# Changing an antibody Fv against a bacterial zinc finger protein

The target is a small CPxCG-related zinc finger protein from bacteria.

Target sequence: MHRSEAEELEQCASCGAEVAPEDRTFPISDEEVLCFACAVRRGGAFDDPHDRWSAPPDISDLVRTRP

Starting Fv, numbered sequentially along each chain: VH: QVQLVQSGAEVKKPGSSVKVSCKASGYTFSNYFTSWVRQAPGQGLEYLGIILPSRNFKNYNEKFKGRVTITADKSTSTAYMELSSLRSEDTAVYYCARDPGASGGGGQPDFVWGQGTMVTVSS VL: DVVMTQSPLSLPVTLGQPASISCRSSQSLVRSNGKTYLYWFQQRPGQSPRRLIYEGSKRFSGVPDRFSGSGSGTDFTLKISRVEAEDVGVYYCMQAFDLHWTFGQGTKLEIK

Co-folded model of the target and the binder:
Amino acid sequence: MHRSEAEELEQCASCGAEVAPEDRTFPISDEEVLCFACAVRRGGAFDDPHDRWSAPPDISDLVRTRP
Amino acid sequence: QVQLVQSGAEVKKPGSSVKVSCKASGYTFSNYFTSWVRQAPGQGLEYLGIILPSRNFKNYNEKFKGRVTITADKSTSTAYMELSSLRSEDTAVYYCARDPGASGGGGQPDFVWGQGTMVTVSS
Amino acid sequence: DVVMTQSPLSLPVTLGQPASISCRSSQSLVRSNGKTYLYWFQQRPGQSPRRLIYEGSKRFSGVPDRFSGSGSGTDFTLKISRVEAEDVGVYYCMQAFDLHWTFGQGTKLEIK
Repeated sequence: MHRSEAEELEQCASCGAEVAPEDRTFPISDEEVLCFACAVRRGGAFDDPHDRWSAPPDISDLVRTRP
Repeated sequence: QVQLVQSGAEVKKPGSSVKVSCKASGYTFSNYFTSWVRQAPGQGLEYLGIILPSRNFKNYNEKFKGRVTITADKSTSTAYMELSSLRSEDTAVYYCARDPGASGGGGQPDFVWGQGTMVTVSS
Repeated sequence: DVVMTQSPLSLPVTLGQPASISCRSSQSLVRSNGKTYLYWFQQRPGQSPRRLIYEGSKRFSGVPDRFSGSGSGTDFTLKISRVEAEDVGVYYCMQAFDLHWTFGQGTKLEIK
């Protein structure tokens, strides 16, 4: 597996915080995520036993309308 | 029952650092956000940053980038806020607060403030 | 950042009379789940802030029912139906719509 000389960190689409690959996030698109904190603040609920979001965060202000 | 107890007042010189502690009791500390806020004398409230220990998550007010560090020790249920390169305008009461948001958003939130820690920065 | 604006900043009130404090946000605080991310806090002289209202209108446990919150979207009001001596202090609204909390300037309530 090849990586750049420095690990690239994703940034939360809402707060800009750096997100490590192992962090729990909510995917907005192939390239954008919400960090866990922003997802929860936006109404998301994470079901730890089933390892899934049981309620989605509000991403209406972040979503592009294009397919 | 939910309680946040902060460390005592500090007097600091400009250019030094301060580390304020916030010990939680009565709840599962690591599963809730702990936020830090300050209040300069006679002024309003200003957000510093937030931590969620169970997710190793932290976020800071950009105004303080590079100067504020927020950490937690899960084994002692204690959050810490460290502010470096202190200036006289950093003189304030520093508060920690438990934010209900991390519990999944349902139910009645519980929002609890620490008693505050006075930090005085003077020559 | 969401800007929170309170009025009035100073509110002298006669004991036993009602008080009303306004808070306005620069954007709606309602999310698609229907929740309103607006809090009210009371700070008595020399004390830390104390929780009063969440979701714009809901009282936290232990808050006397003379305190009520109302409003929607961007305009919010905290009312005290009959002011008591213990109500003296500064009242803040706060948005939790974003992770970065922002507060109103505070309204200092005094007994005249």

All structures and changes in binding described here are computed, not measured.

## Trial 1: VL S32F/F97P

Q: What does VL S32F/F97P do to the starting design?

A: Predicted affinity decreases sharply. VL S32 originally makes a backbone hydrogen bond with target D58, while VL F97 only grazes target R41. The variant has no reliable binding pose, so neither change can be singled out.

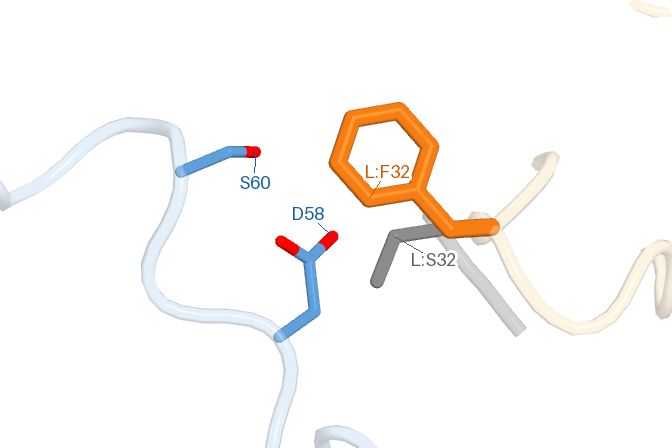
VL S32F overlaid on the earlier pose near target D58 and S60, with the old side chain gray, the new one orange and target residues blue. Here and below, any dashes link polar atoms that lie close in one sampled model; the description keeps to bonds found in a majority of the models.

## Trial 2: VH R55V/VL Y37G

Q: How does VH R55V/VL Y37G fare?

A: There is a large decrease in predicted affinity. VH R55 had rested on target F36 and formed a salt bridge with target D48, while VL Y37 hydrogen-bonded to the backbone of target R41. Losing both polar groups may explain why no convincing pose emerges.

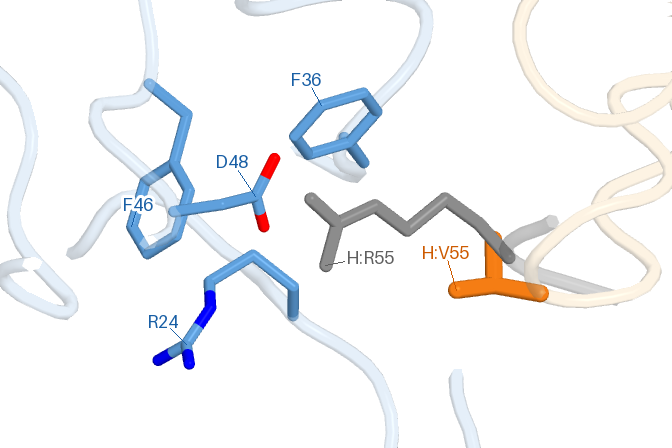
VH R55V overlaid on the earlier pose, with target R24, F36, F46 and D48.

## Trial 3: VH P100Q

Q: What follows from VH P100Q?

A: Predicted affinity increases, and the change is carried forward. This CDR-H3 proline has no lasting target contact, whereas glutamine lies against target V40 and hydrogen-bonds to target R41, probably helped by its reach and amide tip. VL L99 also trades packing against that arginine for a backbone hydrogen bond.

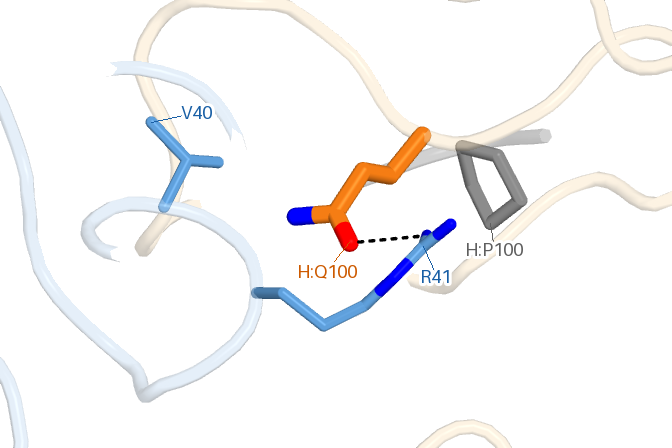
VH P100Q with target V40 and R41.

## Trial 4: VL F97Y

Q: Does VL F97Y make a difference?

A: Predicted affinity is essentially unchanged from the best design so far, so the change is dropped. Tyrosine brushes target D58 and D61 as well as R41, but its added hydroxyl finds no steady partner.

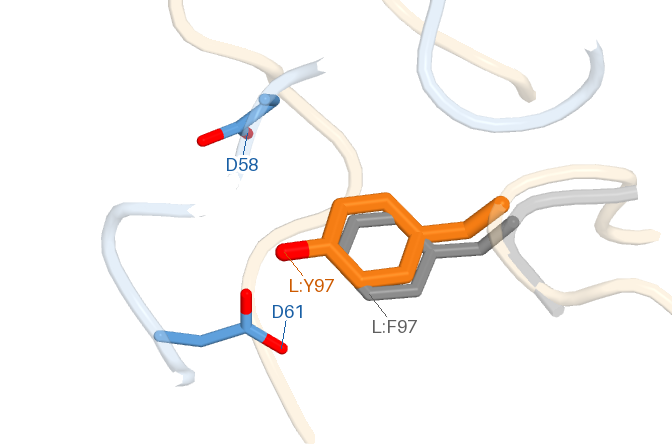
VL F97Y with target D58 and D61.

## Trial 5: VL R31E/F97L

Q: What happens with VL R31E/F97L?

A: Predicted affinity decreases greatly. VL R31 had packed against target R42 and D58, forming a salt bridge with the latter. Glutamate could repel that aspartate, but with two changes and no dependable pose, the cause is uncertain.

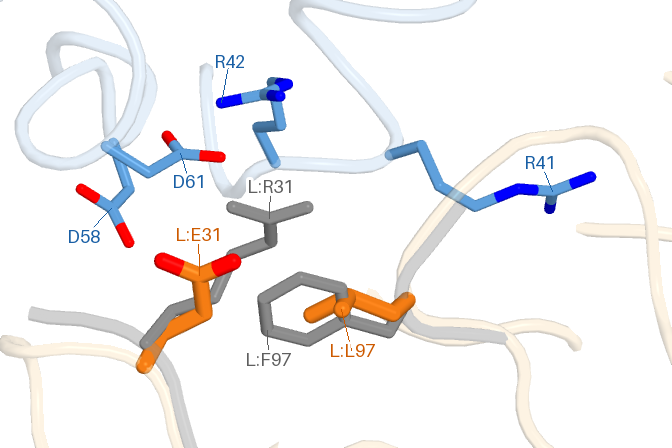
VL R31E/F97L overlaid on the earlier pose, with target R41, R42, D58 and D61.

## Trial 6: VL L99Y

Q: What is the effect of VL L99Y?

A: It decreases predicted affinity. The CDR-L3 leucine sits against target C15, A37 and C38 and makes a backbone hydrogen bond with target R41. Tyrosine touches both cysteines and the arginine but loses the alanine contact and the bond, suggesting that its ring fits less well.

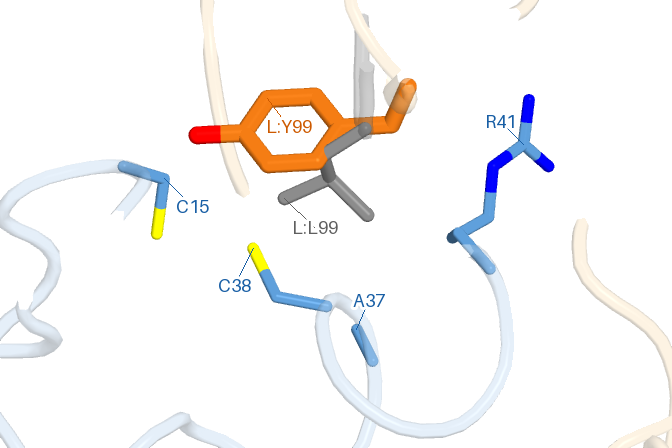
VL L99Y with target C15, A37, C38 and R41.

## Trial 7: VL H100P

Q: How does the design respond to VL H100P?

A: Predicted affinity decreases. Neither residue steadily touches the target, so proline may act by reshaping CDR-L3. VH Q100 and VL D98 lose their hydrogen bonds to target R41, and VL L99 leaves target C38, although VL W101 now leans on the arginine.

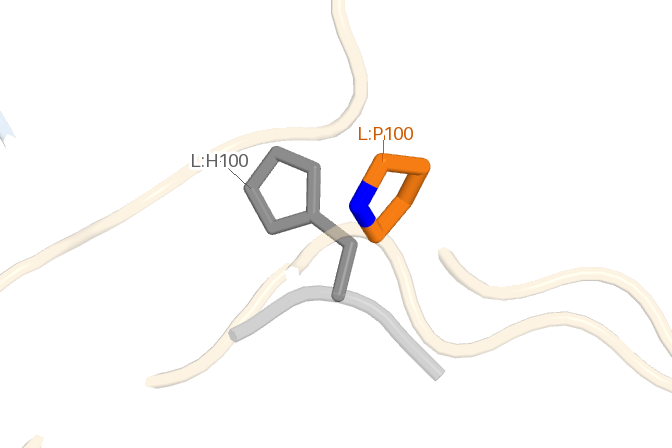
VL H100P, with the old binder overlaid on the new pose and no target residue near enough to draw.

## Trial 8: VH R55S

Q: What does VH R55S do?

A: Predicted affinity decreases steeply. The CDR-H2 arginine had lain against target R24 and F36 and paired with target D48. Serine, short and uncharged, probably cannot replace those contacts, and the variant cannot be placed with confidence.

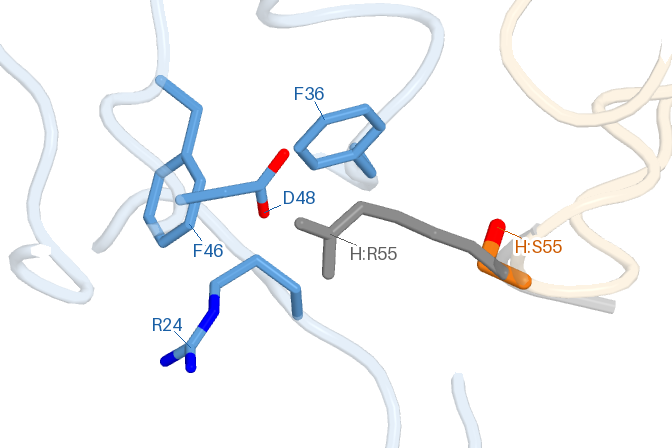
VH R55S overlaid on the earlier pose, with target R24, F36, F46 and D48.

## Trial 9: VH R55K/VL W101P

Q: And VH R55K/VL W101P?

A: Predicted affinity holds about level, and the pair is not kept. Lysine, also long and positive, preserves the contact with target F36 and the salt bridge to target D48. Proline gives up only a faint touch on target R41, while VL R31 gains a salt bridge to target D61.

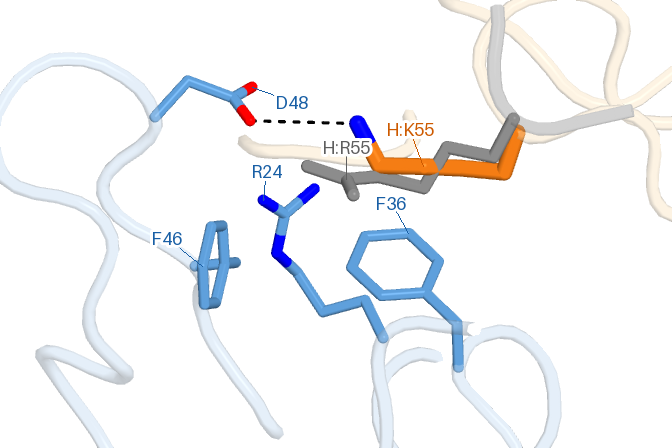
VH R55K with target R24, F36, F46 and D48.

## Trial 10: VH F33R/VL A96W

Q: What comes of VH F33R/VL A96W?

A: A large decrease in predicted affinity follows, with no trustworthy pose. VH F33 had covered target A37 and V40, and VL A96 had just reached target R41. A charge on that nonpolar patch, crowding by tryptophan, or both could be responsible.

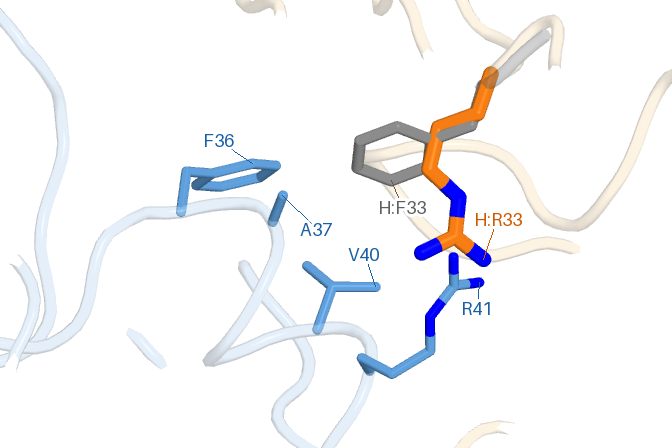
VH F33R overlaid on the earlier pose, with target F36, A37, V40 and R41.

## Trial 11: VH Q100R/S103T

Q: How does VH Q100R/S103T compare with the best design so far?

A: Predicted affinity decreases. Arginine loses glutamine's hold on target V40 and R41, perhaps through repulsion between like charges. Serine's backbone-to-backbone hydrogen bond with target F46 also disappears, leaving threonine skimming target F46 and D48. Either loss could matter.

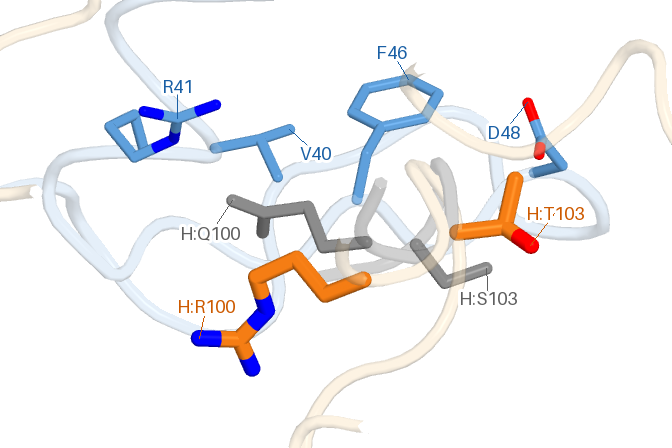
VH Q100R/S103T with target V40, R41, F46 and D48.

## Trial 12: VH F57W/VL W101S

Q: Does VH F57W/VL W101S shift the prediction?

A: Predicted affinity hardly moves, and neither change is retained. Tryptophan keeps phenylalanine's contacts with target C35 and A37 and adds target D23, while VL position 101 still only grazes target R41. Polar contacts gained by VL R31 and Y37 may be offset by VL L99 leaving target C15.

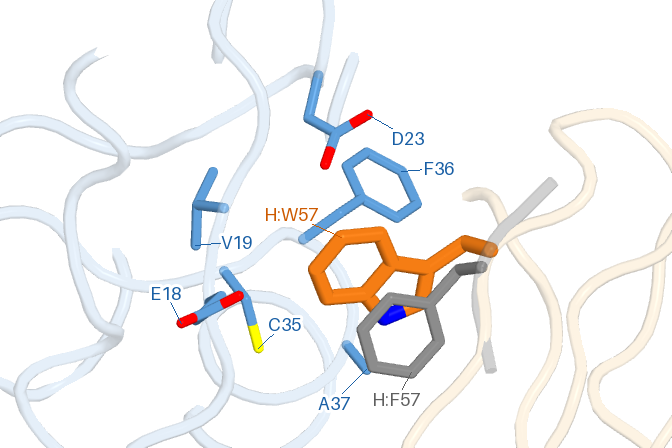
VH F57W with nearby target residues including D23, C35 and A37.

## Trial 13: VH R55E/VL F97Y

Q: What happens with VH R55E/VL F97Y?

A: Predicted affinity increases, and both changes join VH P100Q in the best design so far. Arginine had paired with target D48 but sat beside the like-charged target R24. Glutamate forms a salt bridge with R24 instead and still rests on target F36. The tyrosine makes only glancing contacts and was neutral alone, so the charge reversal is the likelier cause.

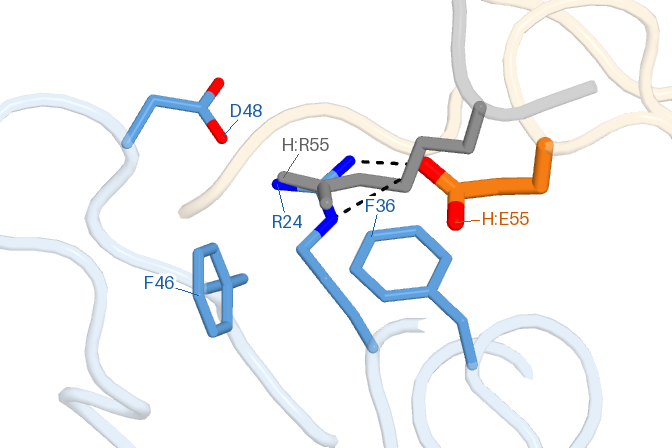
VH R55E with target R24, F36, F46 and D48.

## Trial 14: VH F33L/A102Y

Q: Where does VH F33L/A102Y lead?

A: Predicted affinity stays about the same, so the pair is set aside. Leucine loses phenylalanine's packing on target A37 and V40. Tyrosine settles against target F36 and V40, which alanine scarcely reached, and hydrogen-bonds to target R24. The loss and gain may cancel.

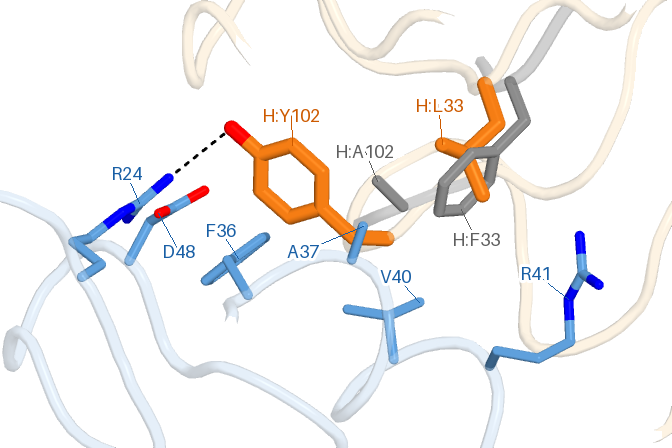
VH F33L/A102Y with target residues including R24, F36, A37 and V40.

## Trial 15: VH G104N/VL Y37W

Q: What is the result of VH G104N/VL Y37W?

A: The pair decreases predicted affinity. VH position 104 stays in marginal contact with target F46. Tryptophan loses tyrosine's hydrogen bond to the backbone of target R41, and VL D98 loses its bond to the same residue. This suggests a role for the VL change, though it is not tested alone.

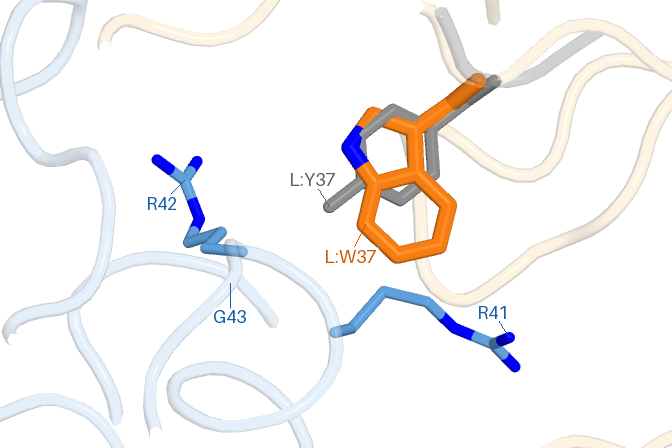
VL Y37W with target R41, R42 and G43.

## Trial 16: VL K58N/W101L

Q: How does VL K58N/W101L fare?

A: Predicted affinity increases, and both changes are kept. VL position 58, in CDR-L2, has no stable target contact before or after, and leucine, like tryptophan, only brushes target R41. The contacts do not explain the gain.

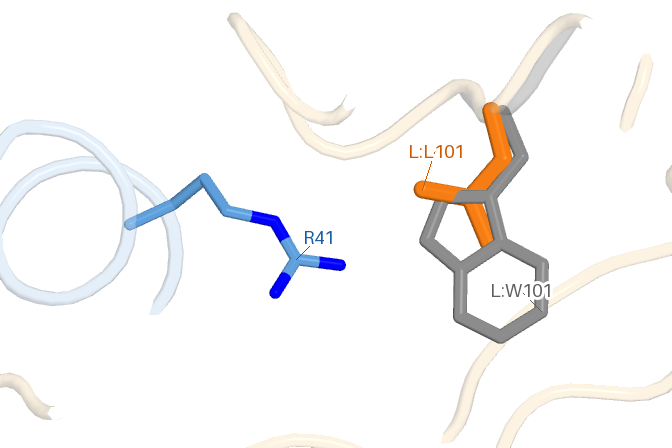
VL W101L with target R41.

## Trial 17: VH F33W/G104K

Q: What does VH F33W/G104K do?

A: Predicted affinity decreases by a wide margin. Tryptophan retains the packing on target A37 and V40 and adds target R41, while lysine, like glycine, scarcely meets target F46. Nothing in these contacts accounts for the drop.

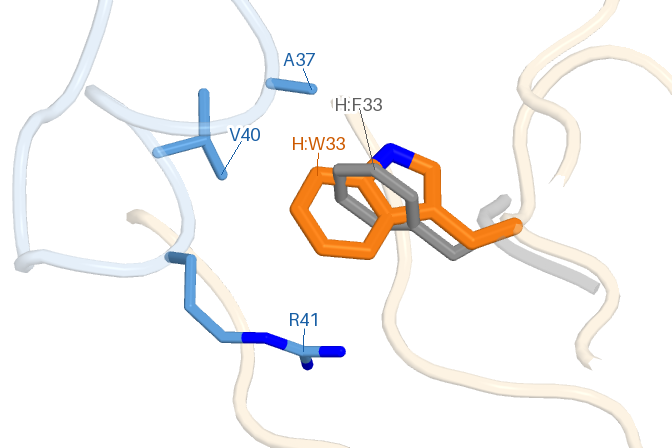
VH F33W with target A37, V40 and R41.

## The final design and what this target wants

The best design overall comes from trial 16 and carries VH R55E/P100Q and VL K58N/F97Y/W101L. Its predicted affinity is far above that of the start, and its interface is modelled with confidence.

Final sequence: VH: QVQLVQSGAEVKKPGSSVKVSCKASGYTFSNYFTSWVRQAPGQGLEYLGIILPSENFKNYNEKFKGRVTITADKSTSTAYMELSSLRSEDTAVYYCARDQGASGGGGQPDFVWGQGTMVTVSS VL: DVVMTQSPLSLPVTLGQPASISCRSSQSLVRSNGKTYLYWFQQRPGQSPRRLIYEGSNRFSGVPDRFSGSGSGTDFTLKISRVEAEDVGVYYCMQAYDLHLTFGQGTKLEIK

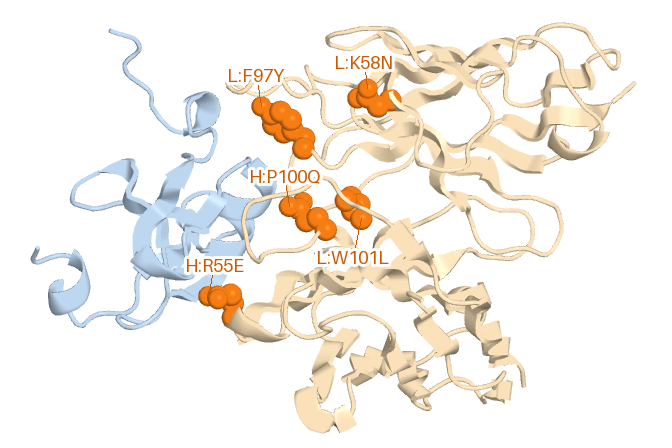
The final complex, with the target pale blue, the binder pale orange and side chains that differ from the start as orange spheres.

The predictions favor surrounding target R41 with polar partners: an acid at VH D99, an amide at VH Q100, tyrosine at VL Y37 and a backbone hydrogen bond from VL D98. Nearby, they favor positive VL R31 and small, polar VL S32 against target D58.

The target's helical patch from F36 to V40, together with C15 and C35, suits nonpolar side chains: phenylalanine at VH 33 and 57, and leucine at VH 52 and VL 99. VH 55 appears to need a long, charged side chain that both covers target F36 and forms a salt bridge, preferably glutamate facing target R24.

Single changes argue against serine at VH 55, tyrosine at VL 99 and proline at VL 100. Paired changes warn, less specifically, against disturbing VL R31, S32 or Y37, and against arginine or tryptophan at VH 33. Added contacts alone do not ensure higher predicted affinity.